The starting design was a 63-residue helical minibinder that did not settle into any reliable position on its target, an HTH iclR-type domain-containing protein from Porphyrobacter sp. CACIAM 03H1. All structures and binding effects described here were computed, and none was tested at the bench.

Target sequence: MINDLHRAAQSSGSYAAVNDSSYADDACLEAAKMLQAQRQKRFSYFSNRAMFTDLCWDILLCLFIGDAEARSASLGELSGAANCSPSTALRWLNVLVEEGIVRIVNHSEHVPEIGVALSAQGHSTMRRYLIDVATDSAPAMQP

Starting binder: MNEEKIEKVKEIHNKIDDILFEEISKEYIKKFKGESDGEIFPSLLRISQEIDIMFEEIIEELQ

Here is the predicted structure of the unmutated complex.
């Protein structure tokens, strides 16, 4: 037992020392390529380039995650999650509804309580994009 | 201190946004009910956006 512990510590230290600089540079390059590719792939799935503001994209990701986790989102919650004013969130909601990507699931006279979800089209499009991204990023599984 | 000035400017921006959101909400409800003339809602959204840009520029200049 003690000898195994010492060998494990030596392997960990040796690994870190051997690849410290070269591994970090390679990892940054690959991360940059992956981020660039992920951003470029959006054009293959969504035609309205106005939807590629950081805020609008954060809303779409938030809605996809919430749907997958069986949580609904209100306009007020999206405003908070995106760190924007309710007026700004409503502006992007209106754009996304007009594009058919998002739908209102619970209408309310109290606007911040309006329920928002991806439409069937929006969900399908986001899912196809995310599978494409995940496939490109995942290491190959051994057969 | 510029931090106190920045916080004052943010406070003013929040008050303006509260007023705008109240009016935008009224027009959204009209649009949802099919009672809107179709022009006021998008105009208010554009005004809100321009005001946000103006305040962001002011905050950046104070930093």
């Amino acid at each position: 037992m003690i000898n195994d512990l010492h060998r494990a510590a030596q392997s960990s230290g040796s690994y870190a020392a051997v690849n410290d600089s070269s591994y970090a540079d390679d990892a940054c390059l690959e991360a940059a390529k992956m981020l660039q590719a992920q951003r470029q792939k959006r054009f293959s799935y969504f035609s309205n380039r106005a939807m590629f503001t950081d805020l609008c994209w954060d809303i779409l990701l938030c809605l996809f995650i919430g749907d997958a986790e069986a949580r609904s989102a209100s306009l007020g919650e999206l405003s908070g999650a995106a760190n924007c004013s309710p007026s700004t969130a409503l502006r992007w909601l209106n754009v996304l509804v007009e594009e058919g990507i998002v739908r209102i699931v619970n209408h309310s006279e109290h606007v911040p309580e309006i329920g928002v979800a991806l439409s069937a089209q929006g969900h399908s499009t986001m899912r196809r994009y995310l599978i494409d991204v995940a496939t490109d990023s995942a290491p190959a599984m051994q057969p | 201190m510029n931090e106190e000035k920045i916080e004052k400017v943010k406070e003013i921006h929040n008050k303006i946004d509260d007023i705008l959101f109240e009016e935008i909400s009224k027009e959204y409800i009209k649009k949802f009910k099919g009672e809107s003339d179709g022009e006021i809602f998008p105009s208010l959204l554009r005004i809100s956006q321009e005001i946000d840009i103006m305040f962001e520029e002011i905050i950046e200049e104070l930093q």

Each mutant was made from the working design, the best one up to that point, and compared with it.

## Y28K

Binder Tyr28, in the first helix, became lysine. Without a reliable starting pose, the tyrosine's partners were unknown. The mutation lowered predicted affinity and was dropped. The placement stayed uncertain, though trading a broad ring for a flexible, charged chain may have cost packing surface.

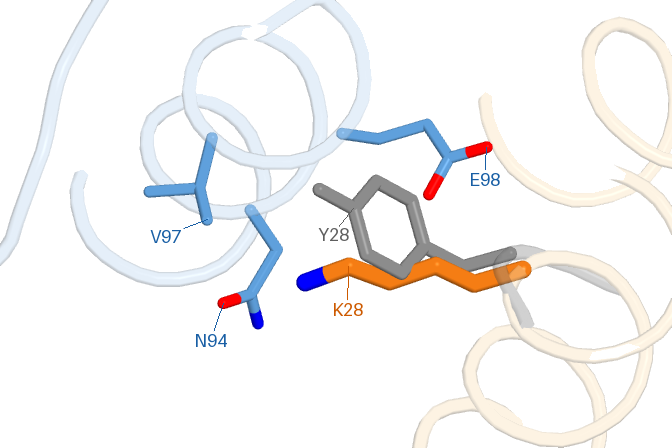
Y28K near target Asn94, Val97 and Glu98, with the old binder laid onto the new pose, the old side chain gray, the new one orange and target residues blue. The close-ups each come from a single predicted structure, whose polar contacts are dashed; the text goes by what most predictions agree on, which may be fewer bonds.

## F21M

Binder Phe21, another first-helix aromatic with no assignable partners, became methionine. This yielded a binder expected to grip less firmly than the working design, and it was set aside. No dependable pose emerged. Methionine is also nonpolar, which suggested that hydrophobicity alone was not enough here.

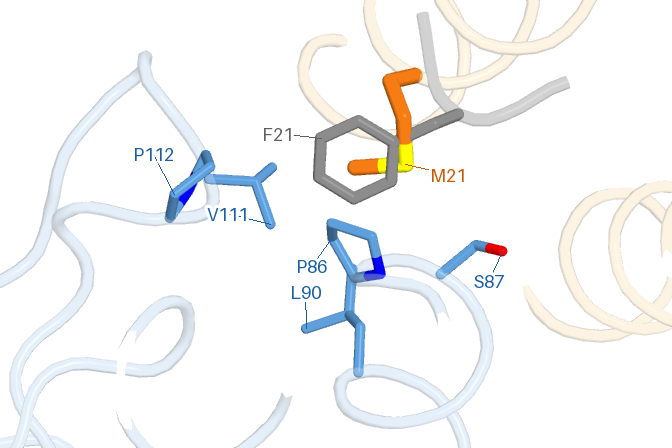
F21M near target Pro86, Ser87, Leu90, Val111 and Pro112.

## Y28D

Binder Tyr28, its contacts undefined, was changed to aspartate. The modelled complex was destabilized, so tyrosine stayed. The pose was again unresolved, but since both charges had fared worse, losing the ring was a likelier cause than the sign of the charge.

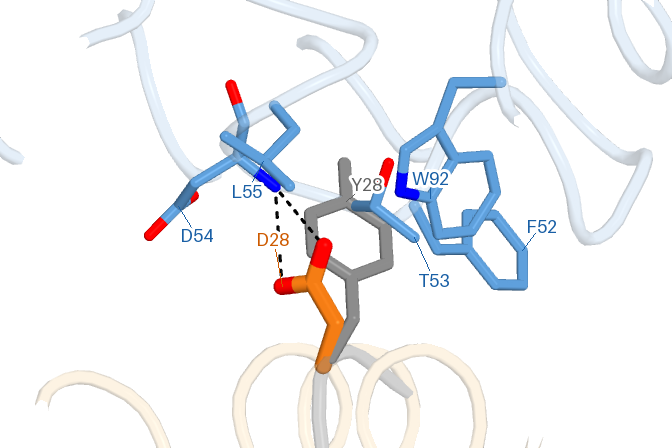
Y28D near target Phe52, Thr53, Asp54, Leu55 and Trp92, with the old binder laid onto the new pose.

## D52N

In the second helix, binder Asp52, with no established partner, became asparagine. The predicted grip stayed about as it was, and the mutation was not kept. Removing the charge while preserving the shape left the binder's position unsettled.

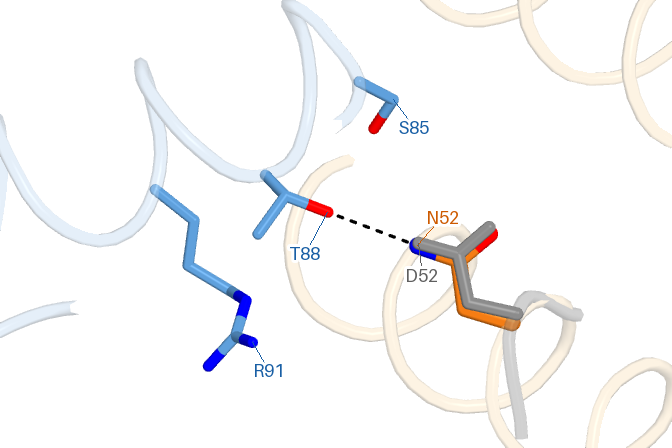
D52N near target Ser85, Thr88 and Arg91.

## F32Y

Binder Phe32, late in the first helix and without known contacts, became tyrosine. The mutant's computed binding roughly paralleled that of the working design, which was retained. The added hydroxyl brought no trustworthy pose.

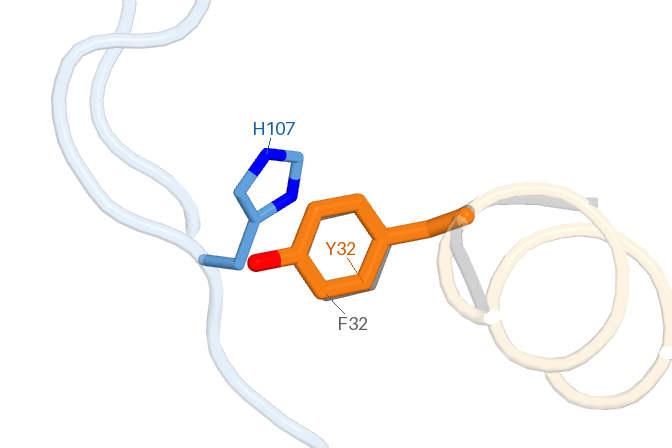
F32Y near target His107.

## D17W+D52N

Binder Asp17, in the first helix, became tryptophan, and Asp52 again became asparagine. Neither aspartate had defined partners. The pair lowered predicted affinity and was discarded. Because D52N alone had been about neutral, suspicion fell on the bulky tryptophan, although the pose was too uncertain to show why.

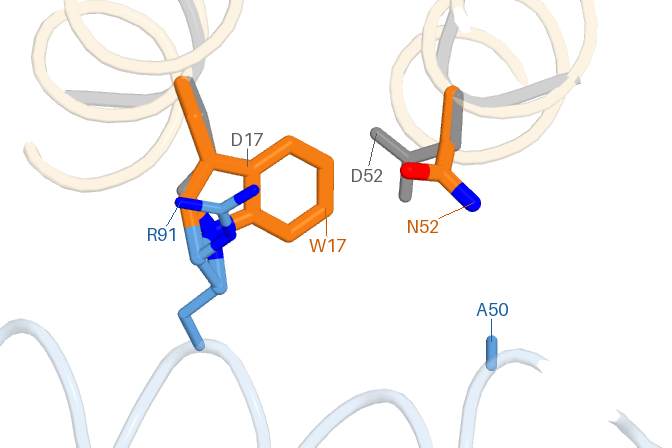
D17W+D52N near target Ala50 and Arg91, with the old binder laid onto the new pose.

## F41L

Binder Phe41, in the second helix, had no assignable contacts and was changed to leucine. The resulting binder was predicted to hold the target less firmly, so phenylalanine remained. Leucine may have offered too little surface, but there was no reliable pose to check this against.

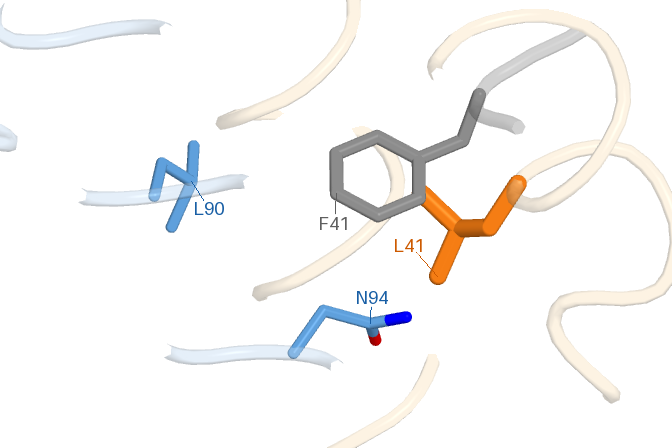
F41L near target Leu90 and Asn94.

## F21I+I29L

Binder Phe21 became isoleucine and Ile29 became leucine, both at first-helix positions with unknown partners. The outcome was a less stable modelled complex, and the pair was dropped. The placement remained doubtful, and this mutant could not separate the two effects.

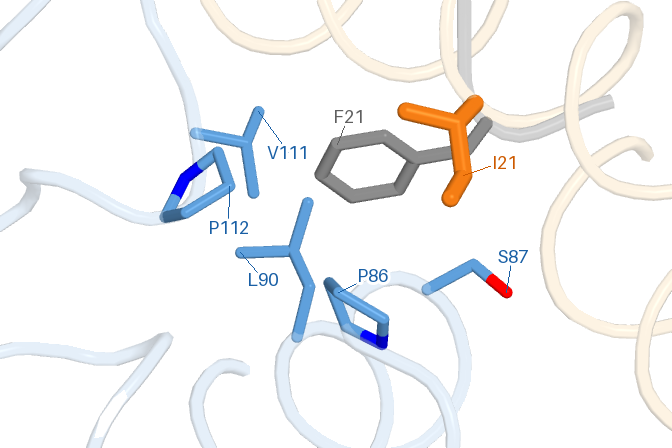
F21I near target Pro86, Ser87, Leu90, Val111 and Pro112.

## F21L

Binder Phe21, its contacts still undefined, became leucine. The predicted grip loosened, and the mutation was rejected. Again no pose was dependable, but leucine and methionine both falling short suggested a need for the ring's size or flatness.

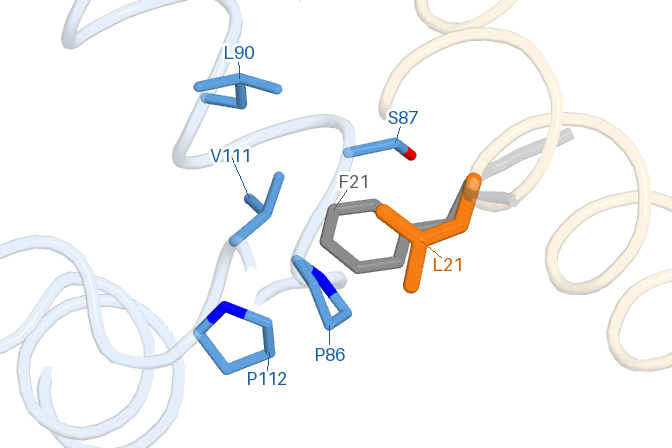
F21L near target Pro86, Ser87, Leu90, Val111 and Pro112.

## I24M

Binder Ile24, in the first helix and likewise without known partners, became methionine. In predicted binding this mutant outperformed the working design and replaced it.

The binder now had a credible pose, with Met24 lying against target Ser87, Leu90 and Arg91, all on one helix. Methionine is longer and more flexible than β-branched isoleucine, and it plausibly fitted better against the leucine and the aliphatic stem of the arginine.

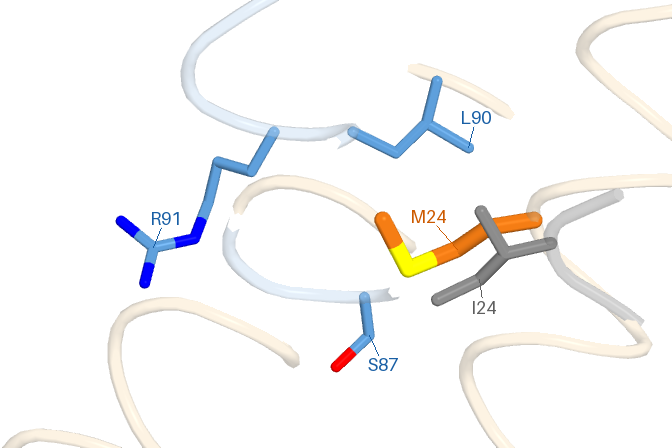
I24M near target Ser87, Leu90 and Arg91.

## S48N

Binder Ser48, which hydrogen-bonded to target Arg91 from the second helix, became asparagine. This raised predicted affinity and was carried forward alongside I24M.

Asn48 hydrogen-bonded to both Ser87 and Arg91 of the target and nestled against them. Its amide reaches farther than a serine hydroxyl and has separate donor and acceptor groups, which probably let it span these neighbouring turns of the target helix.

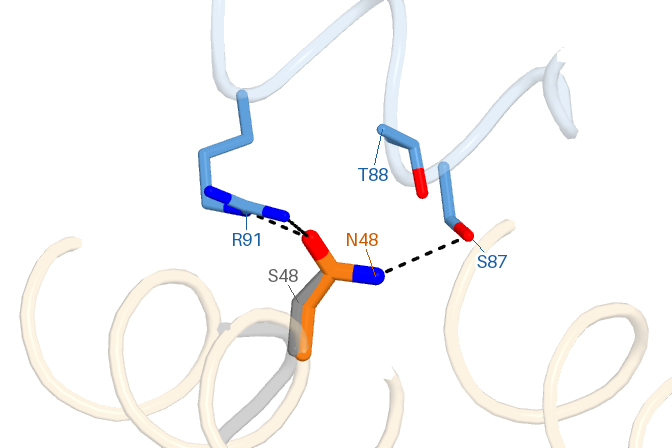
S48N near target Ser87, Thr88 and Arg91.

## H13K+I29L

In the binder's first helix, His13 became lysine and Ile29 became leucine. The histidine had made no lasting target contact, while the isoleucine had rested on target Glu109 and Val111. The pair yielded a binder predicted to grip more firmly, and both mutations joined the working design.

Lys13 stayed off the interface, and Leu29 kept the same partners. Elsewhere, binder Phe21 gained contact with target Leu75, while binder Lys31 lost its salt bridge to target Glu98. A subtle reseating that improved nonpolar packing could explain the gain, but neither mutation could be credited alone.

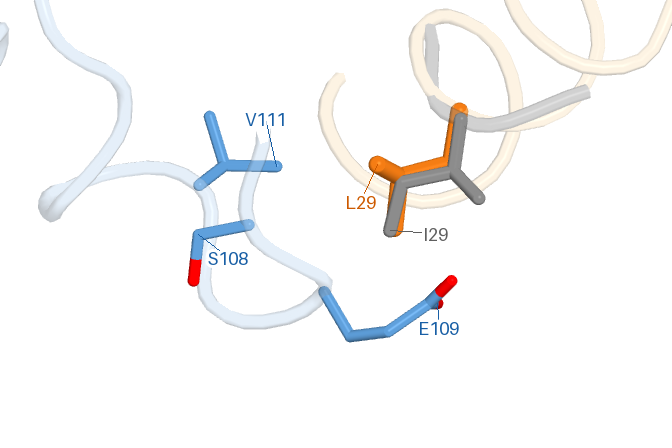
I29L near target Ser108, Glu109 and Val111.

## E7K

Binder Glu7, early in the first helix and without a persistent target partner, became lysine. This left the modelled complex about as stable as before, and glutamate was retained. Lys7 found no steady partner either, which was probably why reversing the charge mattered so little.

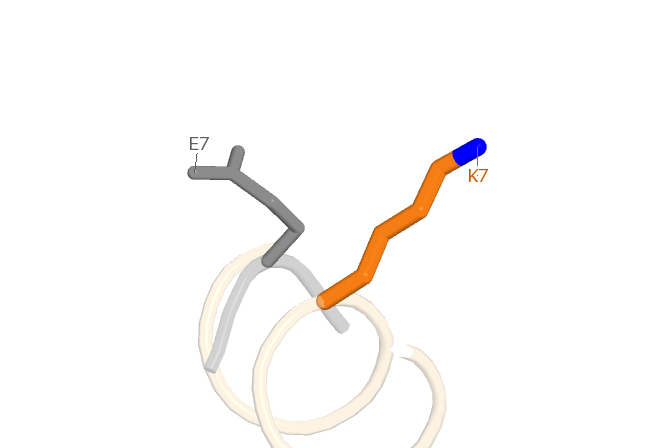
E7K, with no target residue close enough to be drawn.

## Q49E

Binder Gln49, which leaned on target Arg91 from the second helix, became glutamate. The predicted grip was essentially unchanged, so glutamine stayed. Glu49 lay against the same arginine without forming a salt bridge, suggesting that this contact depended more on shape than on charge.

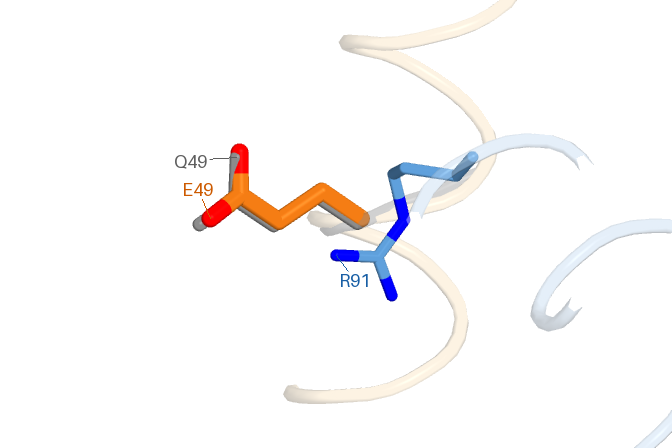
Q49E near target Arg91.

## N48S

Binder Asn48, which touched and hydrogen-bonded to target Ser87 and Arg91, was returned to serine. The mutant underperformed the working design in computed binding, and asparagine was kept. Serine preserved only the hydrogen bond to Arg91, supporting the idea that engaging both target residues was what made the amide useful.

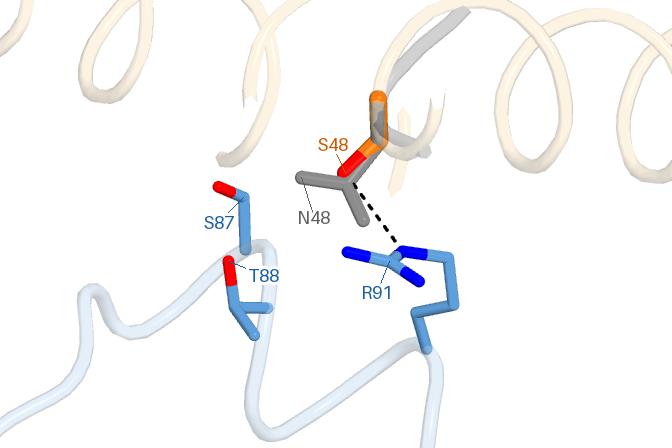
N48S near target Ser87, Thr88 and Arg91.

## F32E

Binder Phe32, which now sat against target Ile104 and His107, became glutamate. The mutation raised predicted affinity and was adopted.

Glu32 only grazed His107, so the contacts did not explain the gain. Tyrosine had earlier made little difference, and an aromatic ring was apparently dispensable at this position.

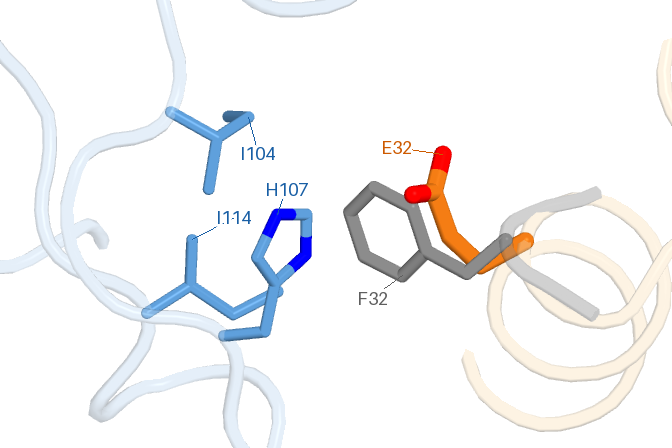
F32E near target Ile104, His107 and Ile114.

## The final design

The best design carried H13K+I24M+I29L+F32E+S48N. Its predicted binding was far better than that of the start, and its interface was modelled with confidence.

Final binder: MNEEKIEKVKEIKNKIDDILFEEMSKEYLKKEKGESDGEIFPSLLRINQEIDIMFEEIIEELQ

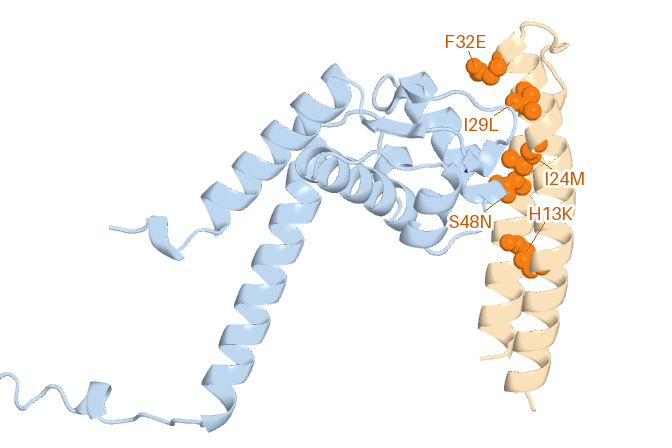
The whole final complex, with the target pale blue, the binder pale orange and the side chains that differ from the start as orange spheres.

## What this target wanted

The predictions favored a nonpolar face on the binder's first helix. Phe21 was its centre, touching target Leu75, Pro86, Ser87, Leu90, Val111 and Pro112. Beside it, a flexible methionine at binder position 24 covered target Ser87 and Leu90, and its arrival coincided with the first reliable pose. Binder Tyr28 met target Leu90 and Ile114. Binder Ser25 and Leu29 lay against target Val111, with the leucine also reaching target Glu109.

Around target Ser87 and Arg91, the models favored polar partners, most clearly asparagine over serine at binder position 48. Binder Asp17 touched target Ser85 and hydrogen-bonded to Ser87. Binder Asp52 hydrogen-bonded to target Thr88 and formed a salt bridge with Arg91, though the value of its charge was never tested once the pose had settled. Glutamine and glutamate served about equally at binder position 49. Binder Phe41 and Leu45 added nonpolar bulk against target Asn94, with the leucine also touching target Arg91.

The predictions argued against methionine or leucine at binder position 21, lysine or aspartate at 28, leucine at 41 and probably tryptophan at 17, all judged before a reliable pose existed. They favored keeping the aromatic rings at 21, 28 and 41, with methionine at 24, asparagine at 48, and glutamate in place of the ring at 32.